A binder for this site on the IDEAL domain-containing protein from Cohnella faces a mixed chemical problem: the largely helical surface sets leucine, isoleucine, valine and methionine side chains among glutamines and positively charged arginines.

Target sequence: MNRYEKRIDGLRAVEVLCYSVCLHLLIEEQRANLAAKAALIDLYADERFWELEGRDRECRVRQLAVSRSIQAMQNR

The starting binder is a nanobody of 119 residues: DVQLVESGGGLVQAGGSLRLSCAASGFTGPAILMYWGRQAPGKGREWVSGIVPRINFIYYADSVKGRFTISRDNAKNTLYLQMNNLKPEDTALYYCARKDASGNLRLYWGQGTQVTVSS

Co-folded model of the target and the binder:
């Protein structure tokens, strides 16, 4: 599996955590899904995320999910 | 009526410290989200640090990590931001915001408290 495929698998592994945080904050599933997708795009581009493992990686996921959820609240 | 009131801002020299407080009143449920944001003149809003109580998560923006500490006192319904080693680029209007579980689910914010850091 090449580097690209390993990274896509890494994002899939955190999709549920990311969505769960967004849903907790935004309540509405459509808004939560949009924010979670944006956060996953942010995570893909974040070199720090790819250097982290375990609890530290989960913390980064929560950080970006919360950030995108707050942006959604402020914009709408 | 719900209310968020910030205090503790002021003028401070670079390298100094300030402690901001945000007193909440009128909220009847637990907080889903509490955070500090800031807005510098001519810039967009930036969230600085926040707490998501249910998942025991605390967030810091990269620009303040290691210098700022968020905390809360649930008995006083107050959110704090301890700001150390302040820099001129920290100059902004600081505001707190809260989303409550009391069924309203709206995001509330205060008027803010000005922090000005001189060199």
């Amino acid at each position: 599996m090449n580097r690209y495929e390993k990274r896509i698998d890494g994002l899939r592994a955190v999709e549920v955590l990311c969505y769960s945080v967004c849903l907790h904050l935004l309540i509405e599933e459509q808004r939560a899904n949009l924010a979670a997708k944006a956060a996953l795009i942010d995570l893909y581009a974040d070199e720090r995320f790819w250097e982290l493992e375990g609890r530290d990686r989960e913390c980064r996921v929560r950080q970006l999910a919360v950030s995108r959820s707050i942006q959604a609240m402020q914009n709408r | 009526d719900v209310q968020l009131v910030e205090s503790g801002g002021g003028l401070v020299q670079a390298g100094g410290s300030l402690r901001l407080s945000c007193a909440a009143s009128g909220f009847t449920g637990p907080a889903i989200l509490m955070y500090w944001g800031r807005q510098a003149p001519g810039k967009g809003r930036e969230w600085v640090s926040g707490i998501v109580p249910r998942i025991n998560f605390i967030y810091y923006a990269d620009s303040v990590k290691g210098r700022f500490t968020i905390s809360r006192d649930n008995a006083k319904n107050t959110l704090y931001l301890q700001m150390n080693n302040l820099k001129p680029e920290d100059t902004a209007l600081y505001y707190c915001a809260r989303k409550d579980a009391s069924g309203n689910l709206r995001l509330y914010w205060g008027q803010g408290t000005q922090v000005t850091v001189s060199s």

Numbering is sequential along each chain and follows no antibody scheme; residues belong to the binder unless marked as the target's. All structures and binding outcomes are computed predictions, not measurements. Each design is built on and compared with the baseline, the best design so far.

The first design is Y35F+F57Y. Y35, in CDR1, rests on target I70 and hydrogen-bonds to target Q74, while F57, in CDR2, lies against target C59, R62, Q63 and V66. With both replacements in place, predicted binding is worse. No reliable pose emerges, but phenylalanine lacks the hydroxyl needed for the bond to target Q74, which may contribute.

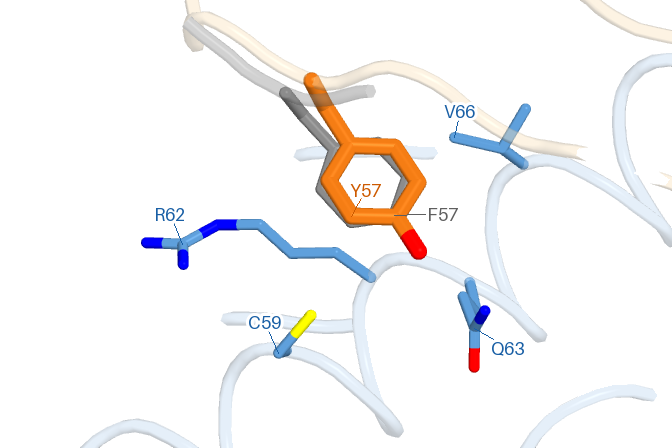
F57Y is shown beside target C59, R62, Q63 and V66, with the old side chain gray, the new one orange and target residues blue. Each close-up shows one of several predicted models, with close polar atoms joined by dashes; only those that persist from model to model count as bonds in the text.

Y35I+K99W changes the same tyrosine along with K99 of CDR3, which bonds to the backbone of target L25 and touches target M73. The resulting binder is expected to grip about as firmly as the baseline. W99 keeps both contacts, while I35 retains only target I70. New packing elsewhere, including framework W47 against target Q74, may offset the lost hydrogen bond.

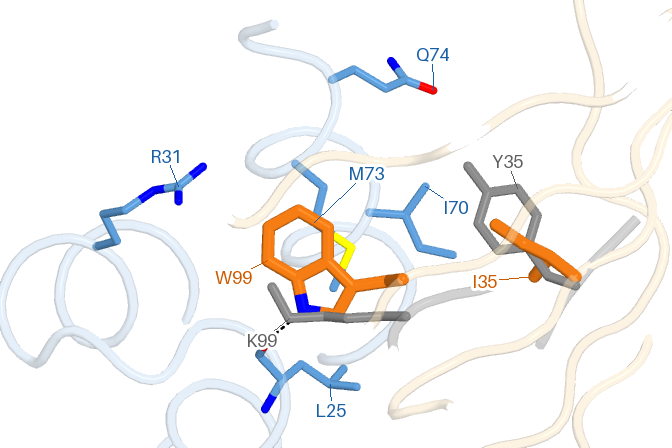
Y35I+K99W is shown with target L25, R31, I70, M73 and Q74.

I32L+K99Y alters that lysine together with I32, a CDR1 residue lying on target H24 and L25. Binding is predicted to be neither stronger nor weaker. L32 shifts to target I27, Y99 keeps target M73 but loses the backbone bond, and Y35 no longer bonds to target Q74. A new contact between I55 and target H24 may partly compensate.

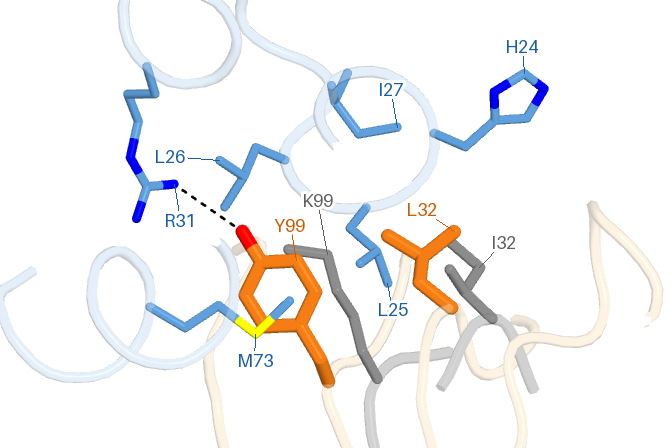
I32L+K99Y is shown with target H24, L25, I27, R31 and M73.

V52F+Y59H replaces two CDR2 residues, V52 against target L25 and Y59 against target Q63. In the model, this design binds worse. Its placement is uncertain, so crowding by the larger F52 is only one possible explanation.

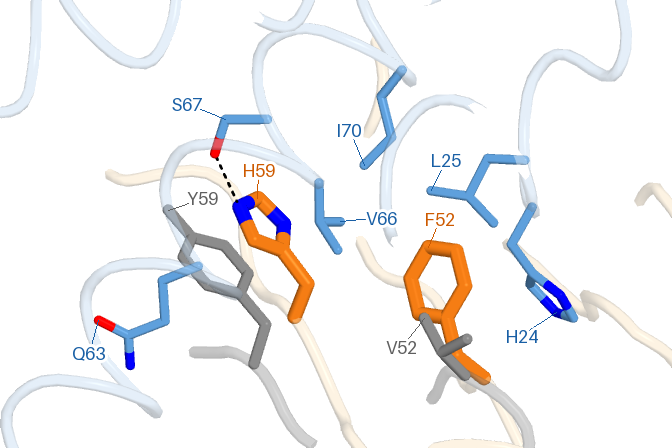
V52F+Y59H is shown with target H24, L25, Q63 and V66.

N104Q lengthens a CDR3 side chain that has no consistent target contact. The computed grip is about as firm as before. Although framework D62 gains a salt bridge to target R60, Q104 also finds no steady partner, which probably explains the lack of effect.

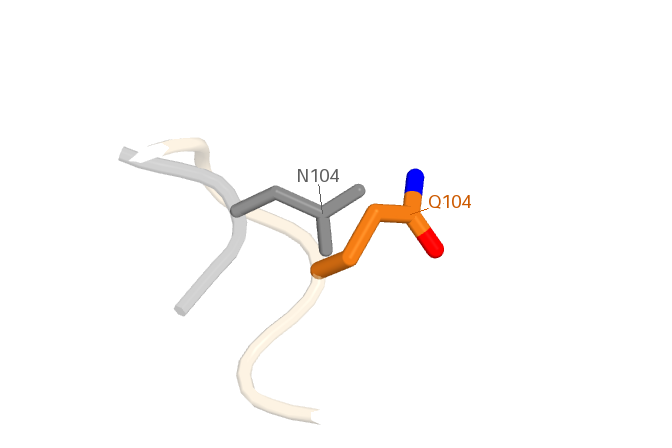
N104Q is shown with no target residue near enough to draw.

R54H+K99V replaces R54, a CDR2 residue touching target H24, and the lysine that meets target L25 and M73. There is reason to expect weaker binding. The model settles on no dependable pose; a valine side chain cannot reproduce the lysine's hydrogen bond, but either replacement could be responsible.

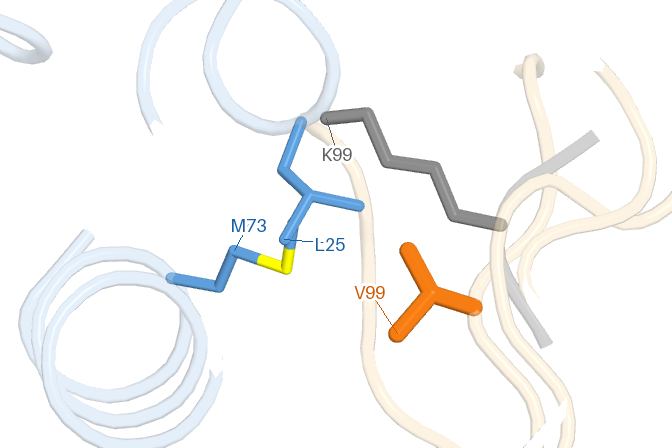
K99V is shown with target L25 and M73.

L33I+F57E changes L33 of CDR1, which sits on target I70 and M73, and the phenylalanine beside target R62 and V66. It yields a binder predicted to grip far more firmly, and this becomes the baseline. I33 adds target L25 to its contacts, E57 only grazes target R62, and Y59 now lies against target R62 and V66. Both wider hydrophobic coverage and a polar residue near the arginine could help; this design does not separate them.

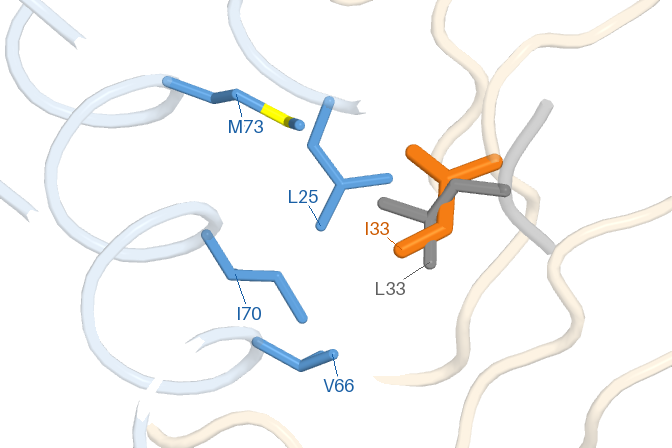
L33I is shown with target L25, V66, I70 and M73.

R54S+L107D replaces the arginine on target H24 and a CDR3 leucine covering target M73 and Q74. With this pair, modeled binding is worse. S54 hydrogen-bonds to target H24, but D107 scarcely reaches target M73, and Y35, D62 and K99 each lose a hydrogen bond. A carboxylate is probably a poor substitute for leucine against methionine.

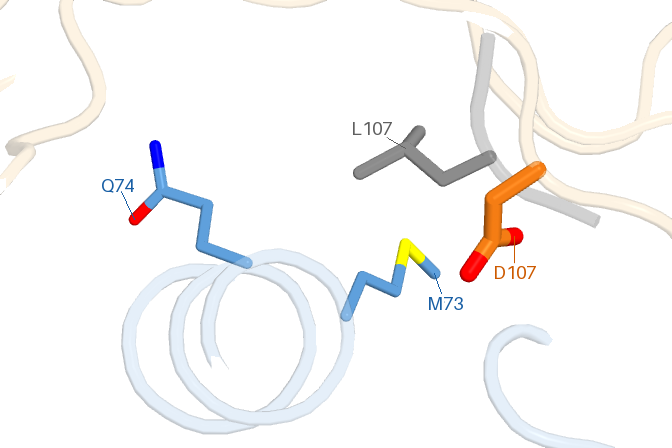
L107D is shown with target M73 and Q74.

In I32V+Y59R, the outgoing isoleucine contacts target L25 and I27, and the tyrosine contacts target R62 and V66. The predicted grip is far less firm. No trustworthy pose is available, though valine offers less hydrophobic surface and R59 could be repelled by target R62.

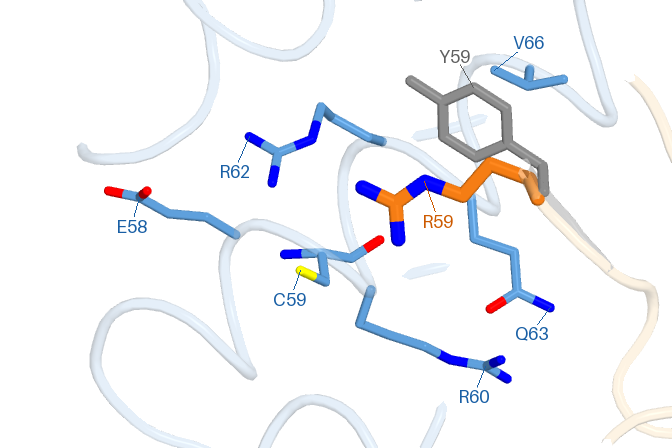
Y59R is laid onto the baseline pose, near target R60, R62, Q63 and V66.

Y35L+Y59L puts leucine in place of two tyrosines, one at target I70 and Q74, the other at target R62 and V66. Weaker binding is expected. L35 keeps target I70 without the hydrogen bond, and L59 meets target Q63 and V66. The bond from W47 to target S67 and the salt bridge from D62 to target R48 also disappear, suggesting that hydrophobic contact alone is insufficient here.

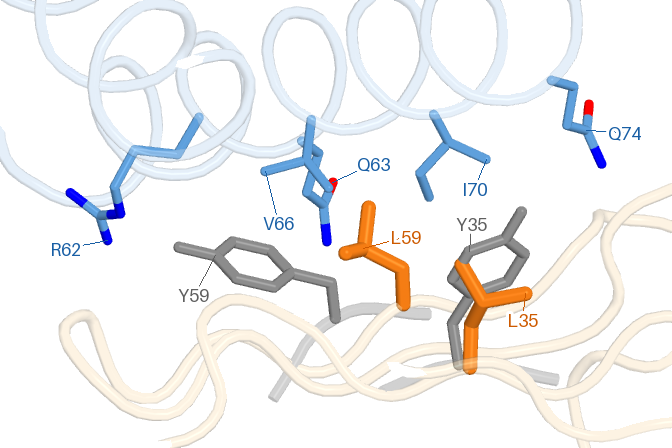
Y35L+Y59L is shown with target R62, Q63, V66, I70 and Q74.

V52Y+K99L enlarges a valine that now just brushes target H24 and L25, and removes the lysine, which bonds to target L25 but lies near the like charge of target R31. The design is predicted to bind far worse. It cannot be placed reliably; excess bulk at position 52 or loss of the lysine's bond might be the cause.

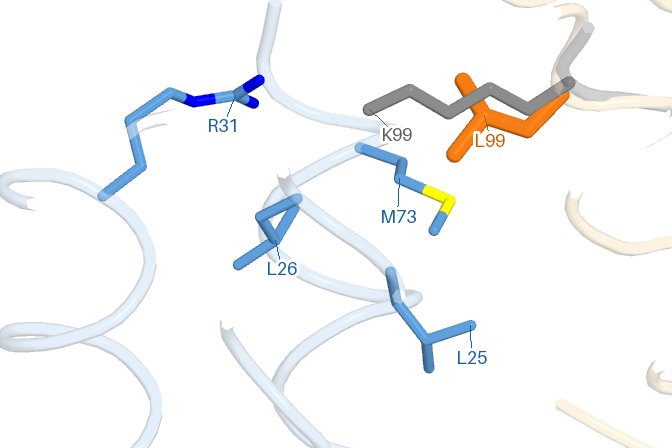
K99L is laid onto the baseline pose, near target L25, L26, R31 and M73.

Y35H+V52T replaces the tyrosine at target I70 and Q74 and the same lightly engaged valine. This binder holds far less firmly in the model. Its contacts are unresolved, but both new side chains are more polar and may suit the hydrophobic patch poorly.

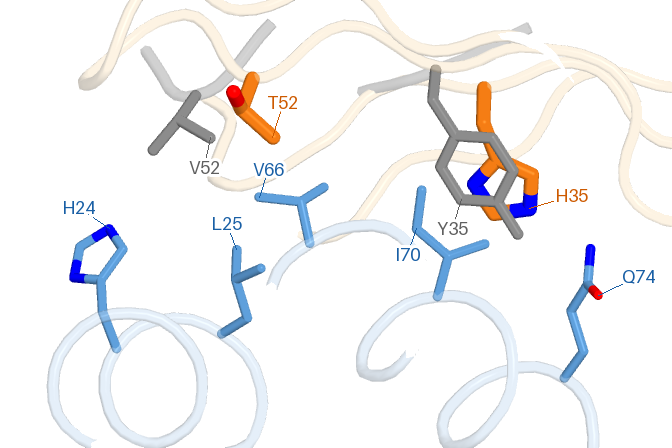
Y35H+V52T is shown with target H24, L25, V66, I70 and Q74.

I55T+L105G changes a CDR2 isoleucine with no lasting target contact and a CDR3 leucine resting on target I27. Binding is expected to be stronger, and both replacements join the baseline. T55 still has no steady partner, G105 hardly touches target I27, and K99 loses its backbone bond to target L25. These contacts do not explain the gain.

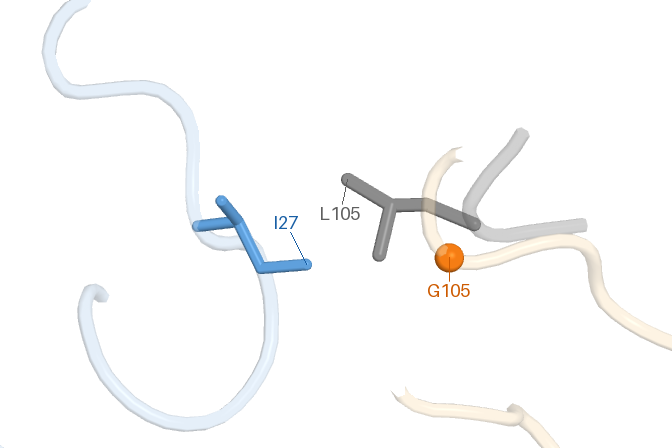
L105G is shown with target I27.

I32L+E57R alters the isoleucine on target L25 and I27 and reverses the charge of E57, which now forms a salt bridge with target R62. With both in place, predicted binding is about the same, and the baseline stands. L32 preserves both contacts, and R57 lies against target R62 despite the positive charge there and on target R55. The salt bridge therefore appears dispensable.

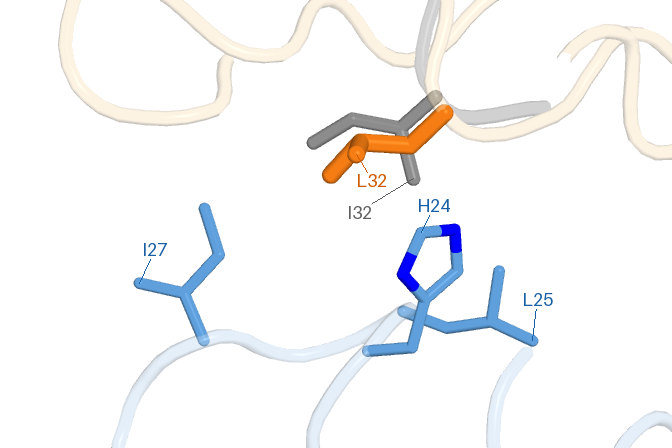
I32L is shown with target H24, L25 and I27.

E57F alone exchanges that salt-bridging glutamate for the original phenylalanine. The computed grip is far less firm. F57 contacts target R62, Q63 and V66, but Y59 loses target R62, L107 loses target Q74, and W47 loses its bond to target S67. Since arginine is tolerated here, the likelier problem is a ring that disturbs the surrounding fit, more than the missing negative charge.

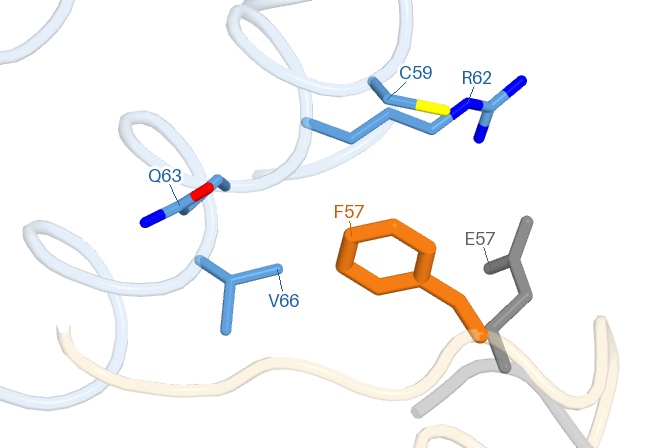
E57F is shown with target C59, R62, Q63 and V66.

Y35F+K99Q removes the hydroxyl bonded to target Q74 and the lysine that sits on target L25 and M73, close to target R31. The prediction is weaker binding. F35 keeps only target I70, whereas Q99 touches target M73 and restores the backbone bond to target L25. The missing hydroxyl is thus the more plausible cause, though it is not tested alone.

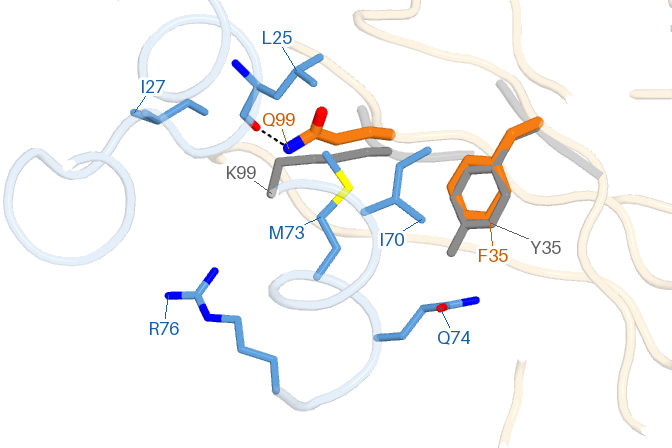
Y35F+K99Q is shown with target L25, I70, M73 and Q74.

K99Y replaces only that lysine beside target R31. With tyrosine in place, the binder is predicted to bind better and becomes the baseline. Y99 stays against target M73 and hydrogen-bonds to target R31, apparently turning a repulsion into an attraction. That bond is absent from the earlier I32L+K99Y design, so the benefit may depend on the surrounding residues.

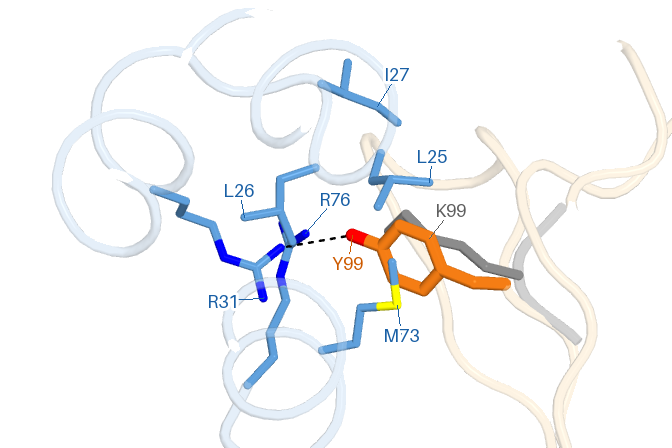
K99Y is shown with target L25, I27, R31, M73 and R76.

The best design overall carries L33I+I55T+F57E+K99Y+L105G. It is predicted to bind far better than the starting nanobody, through a confidently modeled interface.

Final sequence: DVQLVESGGGLVQAGGSLRLSCAASGFTGPAIIMYWGRQAPGKGREWVSGIVPRTNEIYYADSVKGRFTISRDNAKNTLYLQMNNLKPEDTALYYCARYDASGNGRLYWGQGTQVTVSS

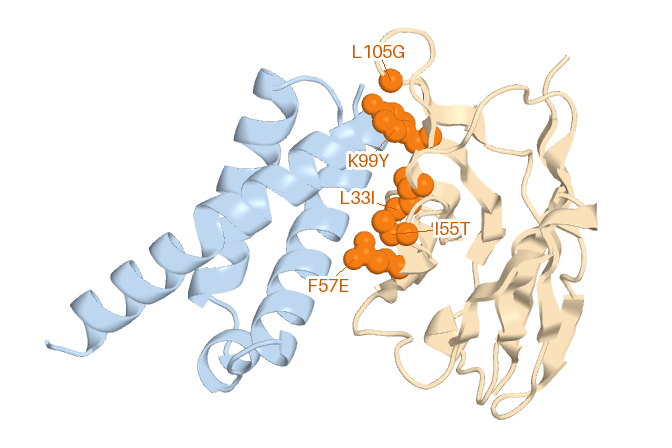
The whole final complex shows the target in pale blue, the binder in pale orange and side chains that differ from the start as orange spheres.

The predictions favor a hydrophobic center bordered by polar contacts. Aliphatic I32, I33 and L107 cover target L25, I27, I70 and M73. Tyrosines serve best among the residues tried at three positions: Y35 bonds to target Q74, Y99 bonds to target R31, and Y59 lies across target R62, Q63 and V66. The framework also takes part, with W47 on target S67 and I70 and D62 paired with target R48 and R60, although neither is varied.

The clearest preferences, each isolated by a single replacement, are tyrosine over lysine at position 99 and glutamate over phenylalanine at 57, where a flexible side chain of either charge seems acceptable. T55 and G105 are favored as a pair, for no evident structural reason. More tentatively, because the evidence comes from paired replacements, the predictions argue against aromatic bulk at 52, an acid at 107, aliphatic residues at 99, and giving up the tyrosine at 35 or 59.